Biochemist: The target is CcmA, a cell shape determination protein from Shewanella. The site is largely beta strand, so a binder has to satisfy backbone hydrogen-bonding groups while accommodating both greasy and polar side chains. How does a 68-residue minibinder manage that?

The target sequence is: MFRQKQPANPLSFIAQECHLTGKLIFSGDVLIAGHVSGDIKAQGNVTIEPNGTVDGDILCRELMIAGQLAGKARCKKITLHEQGIFEGDAYCENIEILDGGQFLGYRHREPLTKTPSES

The starting binder is: SRIQTIEFEWDKGEDLTEEQVKAKGLNMASQIAVFDSTGKPYKVVKEKWDIDWENNVAILTLWYEPEQ

Computed backbone of the complex, before any changes:
Amino acid sequence: MFRQKQPANPLSFIAQECHLTGKLIFSGDVLIAGHVSGDIKAQGNVTIEPNGTVDGDILCRELMIAGQLAGKARCKKITLHEQGIFEGDAYCENIEILDGGQFLGYRHREPLTKTPSES
Amino acid sequence: SRIQTIEFEWDKGEDLTEEQVKAKGLNMASQIAVFDSTGKPYKVVKEKWDIDWENNVAILTLWYEPEQ
Repeated sequence: MFRQKQPANPLSFIAQECHLTGKLIFSGDVLIAGHVSGDIKAQGNVTIEPNGTVDGDILCRELMIAGQLAGKARCKKITLHEQGIFEGDAYCENIEILDGGQFLGYRHREPLTKTPSES
Repeated sequence: SRIQTIEFEWDKGEDLTEEQVKAKGLNMASQIAVFDSTGKPYKVVKEKWDIDWENNVAILTLWYEPEQ
């Protein structure tokens, strides 16, 4: 085993039965199988599972959508999976829409990711 | 340190007590499970509250450490 350090990014998990409202800020990665109404800011990656829903804005490193997002997303890369539905505005350098993914809205290409949290 | 922050609001017409505000935030926090890369859970070791009564906004900050 070559790993001797703990990963820098913990994984926060919001289970399928959970319903959260507000502005959530995470220092690591987030896996969303439940329902969030509001904003999410994560230092790491965000994944919306097939049964997960987010109604609001997401700011993160990379975003993977297998469930539903209604709102705005700002990150480096968005991957929209087969059953994923994204309705709203994407602010990203790259977007990948897998066969079956549905994007309803506008994509805004960011020339270089704004990184105020990195300075 | 592993830190998470939950910022939330309540309606301006709602007169919530400090106890009710904290219960709301802790209920949301209880719905978030935190794990390391090996699947071991983290535990909350410190919490901090900032409540802005003028704007009906509360910020709950949680510090996490590995359980073992």

Structural biologist: All structures and outcomes here are computed, not measured. The binder's first strand pairs with the backbone of target Lys23, Ile25 and Ser27, and its second with target Leu11 and Phe13. A helix and the following loop rest against target Leu20. Each round alters the incumbent, the best binder so far.

Biochemist: Would phenylalanine 8 to serine, with proline 66 to methionine, bind more weakly than the incumbent, or more strongly?

Structural biologist: More weakly, the prediction says. Binder Phe8, on the first strand, only grazes target Thr21 and Gly22, and Pro66, on the fourth, has no lasting contact. The variant cannot be placed reliably on the target, which those sparse contacts don't explain.

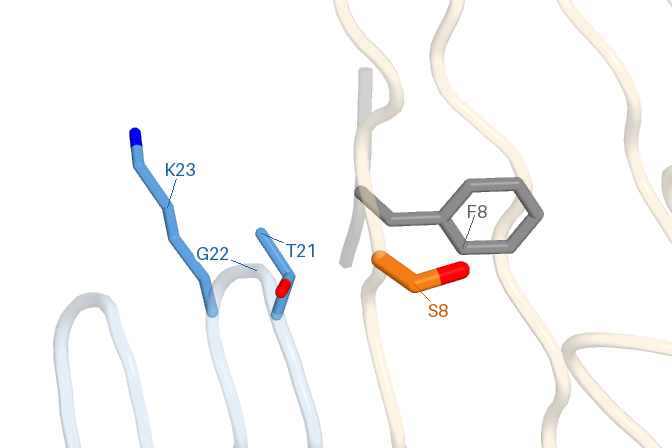
Phenylalanine 8 to serine near target Thr21, Gly22 and Lys23, with the old side chain gray, the new one orange and target residues blue. In every panel, a dashed line is a polar contact in that particular model; the description keeps to bonds found in a majority of the models.

Biochemist: Does threonine 5 to tyrosine, with glutamine 31 to serine, hurt binding?

Structural biologist: Yes, predicted binding suffers, and the pose becomes uncertain. Binder Thr5 pairs with and leans on target Ile25. From the helix, Gln31 lies against target Cys18 and Leu20 and hydrogen bonds to the backbone of target His19. Serine may be too short for that, though either substitution could be responsible.

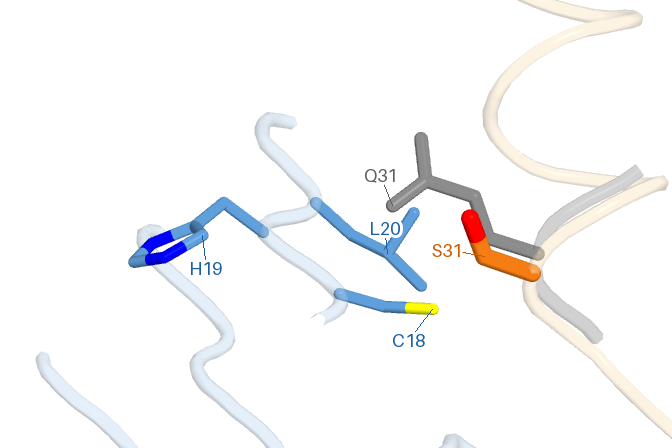
Glutamine 31 to serine, with target Cys18, His19 and Leu20.

Biochemist: How should glutamine 4 to glycine, with serine 37 to aspartate, rank against the incumbent?

Structural biologist: Far below it in predicted binding, with no dependable pose. Binder Gln4 hydrogen bonds to target Ser12 and touches target Phe26, whereas the loop residue Ser37 has no regular partner. Glycine removes the side chain and tends to loosen strands, making it the likelier, though unproven, cause.

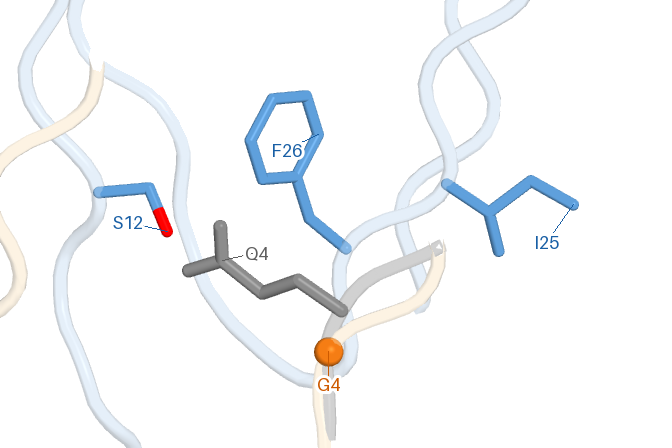
Glutamine 4 to glycine, with target Ser12, Ile25 and Phe26.

Biochemist: Does isoleucine 32 to valine, with alanine 33 to methionine, improve affinity?

Structural biologist: No, computed affinity drops. Binder Ile32 nestles against target Leu20 and Phe26 from its loop, while valine, a carbon smaller, only brushes them. On the second strand, Met33 keeps the backbone bond to target Phe13 and adds packing there. Looser hydrophobic contact at position 32 may outweigh that addition.

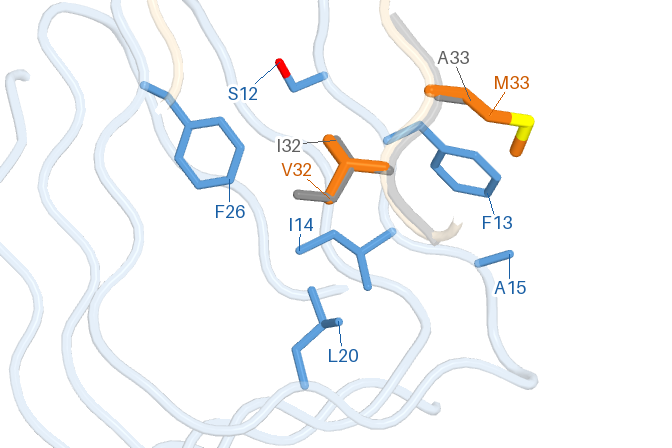
Isoleucine 32 to valine and alanine 33 to methionine, with target Phe13, Leu20 and Phe26.

Biochemist: Is glutamate 7 to aspartate, with glutamine 31 to isoleucine, predicted to be an improvement?

Structural biologist: No, a large step backward, leaving the placement unresolved. Binder Glu7 pairs with the backbone of target Lys23 and lies along that residue. Aspartate keeps the charge with less reach, while isoleucine lacks the amide of Gln31 for bonding to target His19. Both losses could matter.

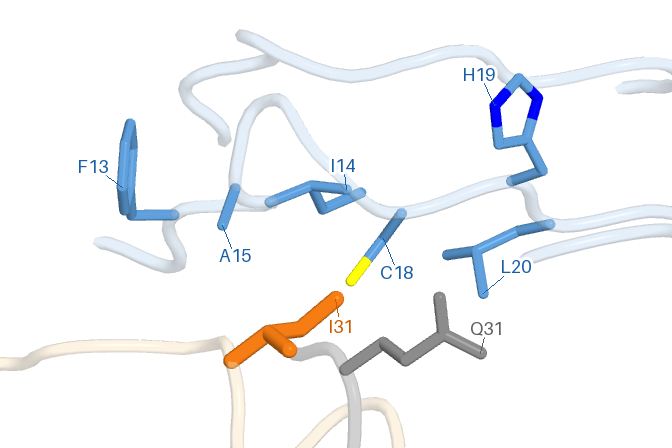
Glutamine 31 to isoleucine, with target Cys18, His19 and Leu20.

Biochemist: Would glutamate 7 to arginine weaken binding or strengthen it?

Structural biologist: Weaken it greatly, by prediction, and this time a single substitution is responsible. A positive side chain replaces a negative one beside target Lys23. Repulsion is a reasonable inference, although there is no trustworthy pose to confirm it.

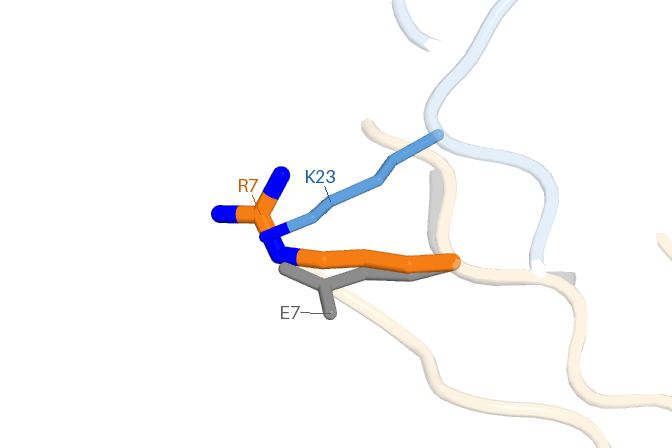
Glutamate 7 to arginine beside target Lys23, with the variant laid onto the incumbent's pose.

Biochemist: Does phenylalanine 8 to leucine, with alanine 33 to aspartate, hurt binding?

Structural biologist: Yes, modelled binding weakens, and the arrangement is in doubt. Binder Phe8 only skims the target, while Ala33 bonds to the backbone of target Phe13. Aspartate is a poor strand former and might disturb that pairing, but losing the ring could also contribute.

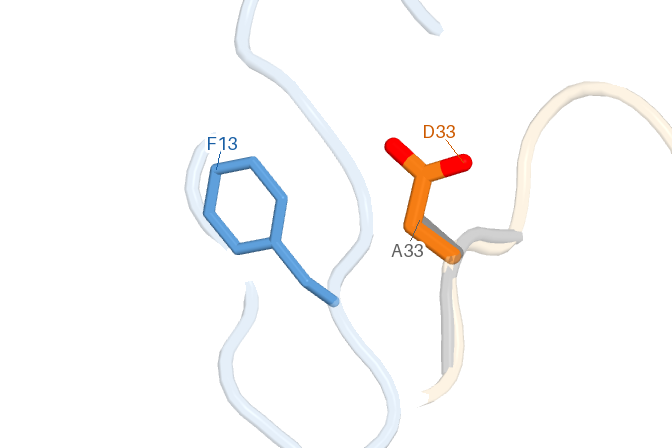
Alanine 33 to aspartate, with target Phe13.

Biochemist: Where does glutamine 31 to phenylalanine, with isoleucine 32 to leucine, rank?

Structural biologist: Far below the incumbent in the predictions, without a reliable pose. The original pair covers target Cys18, Leu20 and Phe26. Phenylalanine adds bulk and cannot make a side-chain hydrogen bond to target His19, and leucine branches differently. Greasiness alone apparently doesn't satisfy this patch.

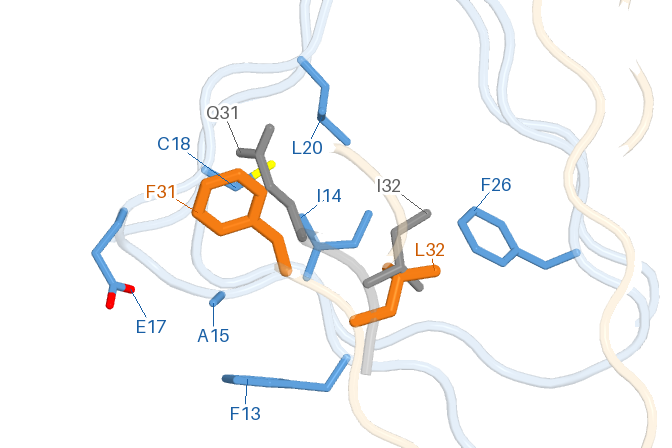
Glutamine 31 to phenylalanine and isoleucine 32 to leucine, with target Cys18, Leu20 and Phe26.

Biochemist: Does threonine 5 to phenylalanine improve affinity?

Structural biologist: Yes, predicted affinity improves, and this becomes the incumbent. Like threonine, binder Phe5 pairs with and packs against target Ile25, but its ring plausibly offers that aliphatic side chain a broader nonpolar surface. Binder Glu7 also gains a salt bridge to target Lys23.

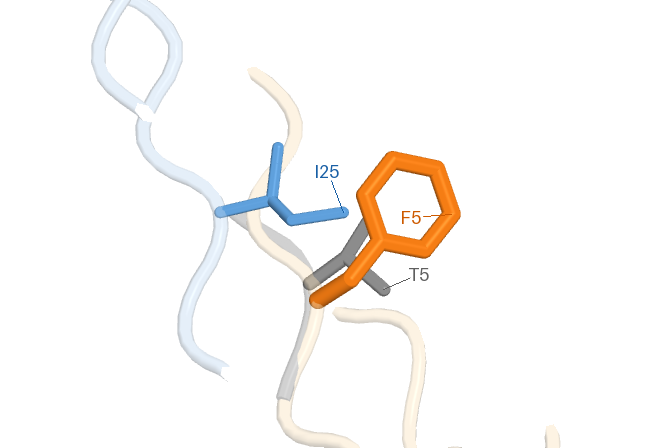
Threonine 5 to phenylalanine, with target Ile25.

Biochemist: Is glutamine 31 to arginine, with alanine 33 to methionine, expected to improve on that?

Structural biologist: No, it is a large predicted setback, with no settled pose. Methionine preserves the backbone bond to target Phe13 in an earlier round, so suspicion leans toward arginine, long and charged where binder Gln31 fits against target Cys18 and Leu20. Neither is tested alone.

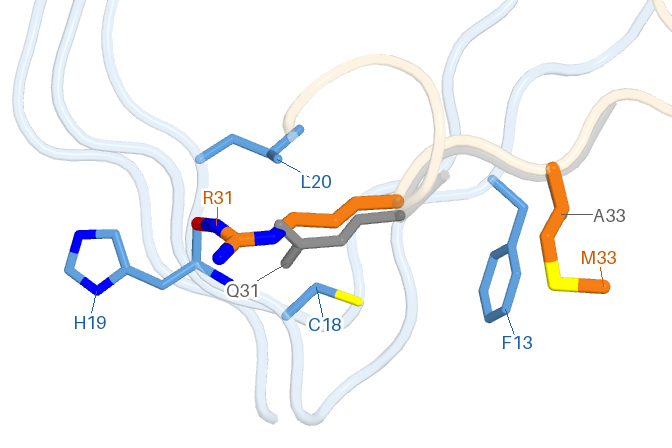
Glutamine 31 to arginine and alanine 33 to methionine, with target Phe13, Cys18, His19 and Leu20.

Biochemist: Would glutamate 7 to lysine, with tyrosine 42 to tryptophan, bind more weakly or more strongly?

Structural biologist: Much more weakly, as modelled, and its position is uncertain. Lysine puts a like charge where binder Glu7 forms its salt bridge with target Lys23. Tyr42, on the binder's third strand, rests on target Pro10, and the larger tryptophan may also fit poorly.

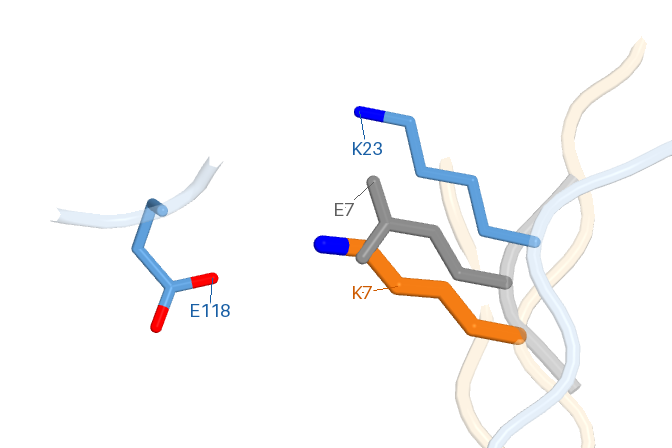
Glutamate 7 to lysine, with target Lys23 and Glu118.

Biochemist: Does phenylalanine 8 to glutamine hurt binding?

Structural biologist: Yes, it hurts predicted binding. The light touch of binder Phe8 on target Thr21 and Gly22 gives way to no consistent contact. That seems little to lose, yet the serine and leucine variants also fall behind. Perhaps the ring supports the binder's own fold.

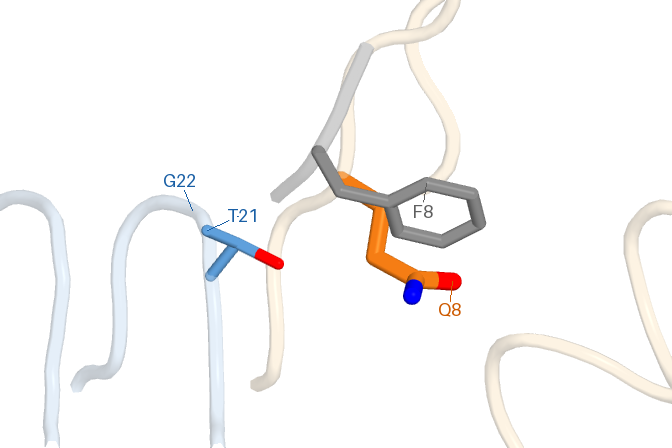
Phenylalanine 8 to glutamine, with target Thr21 and Gly22.

Biochemist: How should arginine 2 to leucine, with alanine 33 to glutamate, rank?

Structural biologist: Far above the incumbent in predicted binding, so both are carried forward alongside Phe5. Binder Leu2, early in the first strand, rests on target Pro10 as arginine does, and Glu33 retains the backbone bond to target Phe13. Binder Gln4 gains a hydrogen bond to the backbone of target Ser27. Leucine may suit the nonpolar proline ring better, but the credit belongs to the pair.

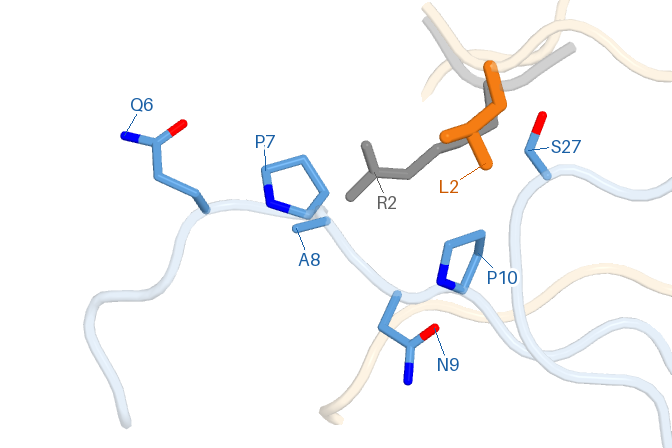
Arginine 2 to leucine, with target Pro10, Ser27 and nearby residues.

Biochemist: Does glutamate 7 to serine improve affinity?

Structural biologist: No, expected affinity drops. Binder Ser7 keeps the backbone bond to target Lys23 but no longer packs against it. The current incumbent doesn't show the salt bridge, so glutamate's length probably matters as well as its charge, consistent with the aspartate variant.

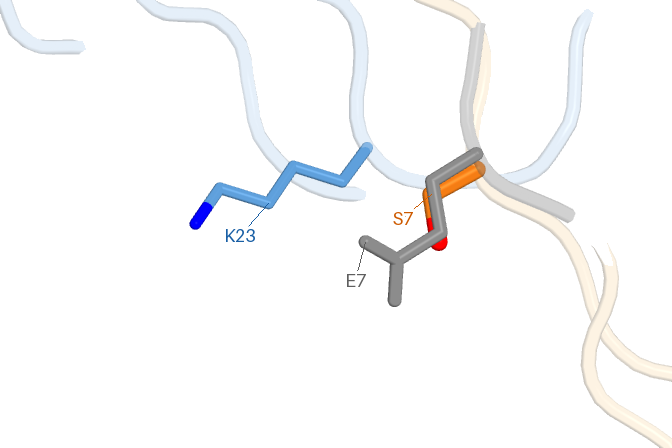
Glutamate 7 to serine, with target Lys23.

Biochemist: Is leucine 2 to phenylalanine, with tyrosine 42 to methionine, predicted to be an improvement?

Structural biologist: No, a long step backward. Both new side chains still meet target Pro10, and binder Phe2 also reaches target Ser27 and Gly28. However, binder Gln4 loses its bond to target Ser27. The ring may crowd that loop, or methionine may replace tyrosine poorly. Extra contact is no guarantee of a gain.

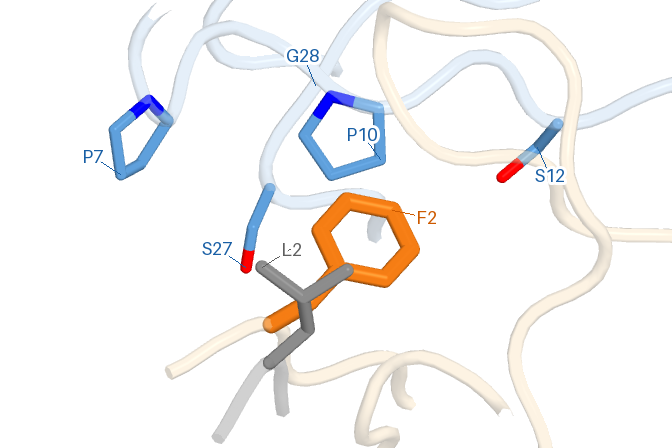
Leucine 2 to phenylalanine, with target Pro10, Ser27 and Gly28.

Biochemist: Would leucine 2 to alanine, with glutamate 7 to arginine, be weaker or stronger?

Structural biologist: Much weaker, according to the prediction, with no credible placement. Alanine offers target Pro10 less surface than leucine, and arginine beside target Lys23 is already strongly unfavorable by itself. Alanine's share is therefore unknown.

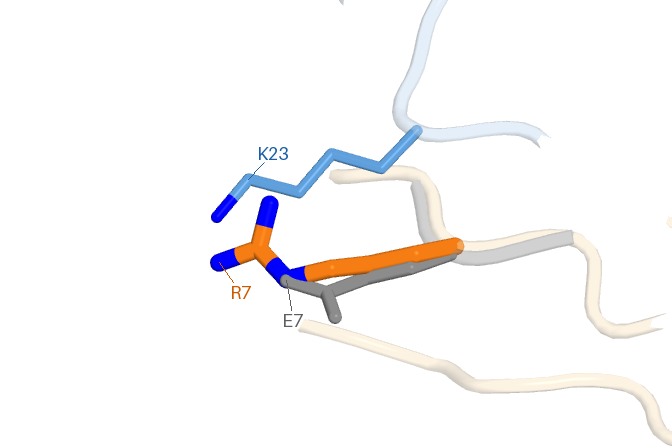
Glutamate 7 to arginine near target Lys23, with the variant superimposed on the incumbent's pose.

Biochemist: Does lysine 12 to glutamate, with phenylalanine 35 to valine, hurt binding?

Structural biologist: Yes, computed binding falls sharply. Binder position 12, in a loop, has no persistent target contact either way. On the second strand, Val35 keeps the backbone bond to target Leu11 and even adds packing, but binder Gln4 loses its bond to target Ser27. The local contacts don't explain the drop, so the effect may be indirect.

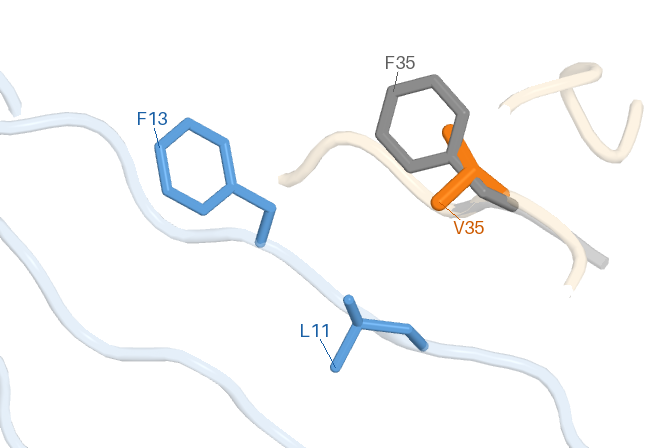
Phenylalanine 35 to valine, with target Leu11 and Phe13.

Biochemist: Where does glutamate 33 to arginine, with valine 34 to leucine, rank?

Structural biologist: About level in predicted binding, so the incumbent stays. Binder Arg33 keeps the backbone bond to target Phe13, and Leu34 presses against target Pro10, Leu11 and Ser12, which valine only grazes. The tolerated reversal suggests that charge at position 33 is secondary, unless the two substitutions offset each other.

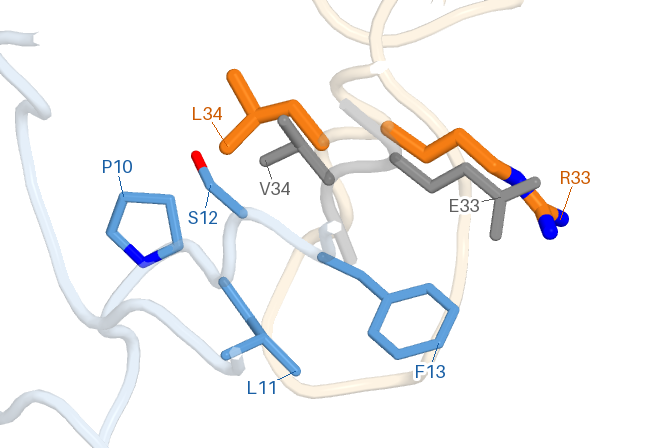
Glutamate 33 to arginine and valine 34 to leucine, with target Pro10, Leu11, Ser12 and Phe13.

Biochemist: Does phenylalanine 5 to threonine, with phenylalanine 35 to leucine, improve affinity?

Structural biologist: No, predicted affinity drops steeply. The backbone bonds to target Ile25 and Leu11 survive, as does packing against Ile25, so the contacts reveal little. Restoring threonine undoes an earlier gain, and removing the binder's Phe35 ring may add to the cost.

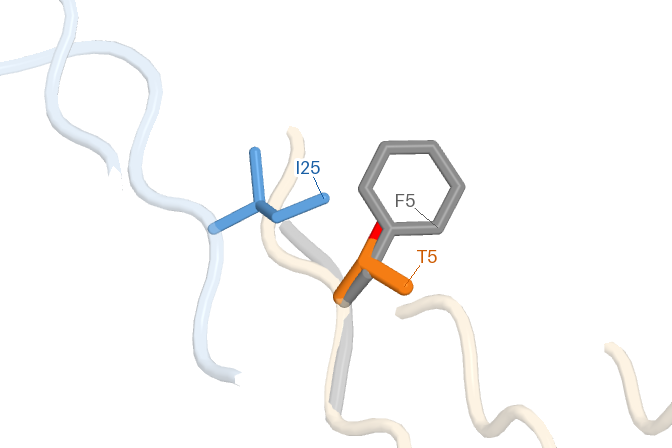
Phenylalanine 5 to threonine, with target Ile25.

Biochemist: Which design comes out best overall?

Structural biologist: The one carrying arginine 2 to leucine, threonine 5 to phenylalanine and alanine 33 to glutamate. It is predicted to bind far better than the start, with a confidently modelled interface.

Its sequence is: SLIQFIEFEWDKGEDLTEEQVKAKGLNMASQIEVFDSTGKPYKVVKEKWDIDWENNVAILTLWYEPEQ

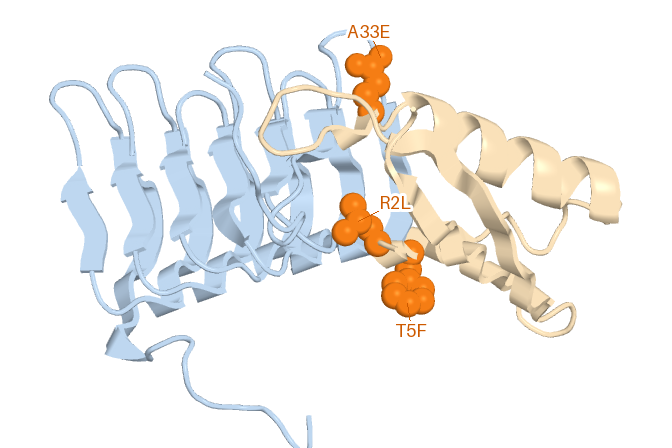
The whole final complex, with the target pale blue, the binder pale orange and side chains that differ from the start as orange spheres.

Biochemist: So what does this target want from a binder?

Structural biologist: The predictions favor two backbone pairings, binder positions 5 and 7 with target Ile25 and Lys23, and binder positions 33 and 35 with target Phe13 and Leu11. Along the first strand, they favor glutamine at 4 bonding to target Ser12 and Ser27, phenylalanine at 5 over target Ile25, and glutamate at 7 beside target Lys23. Leucine at 2, against target Pro10, is favored together with glutamate at 33, though position 33 appears more permissive.

Around target Leu20, they favor the amide of binder Gln31 and the branched hydrocarbon of Ile32. They also favor keeping the binder's aromatic Phe8, Phe35 and Tyr42. Among these residues, only Phe8 is ever changed alone. Binder Ile3, Ile6 and Met28 contact the target too, but are never varied.

The predictions argue against a positive or short side chain at 7 and, less directly, against glycine at 4, replacing the amide at 31, or reshaping the side chain at 32.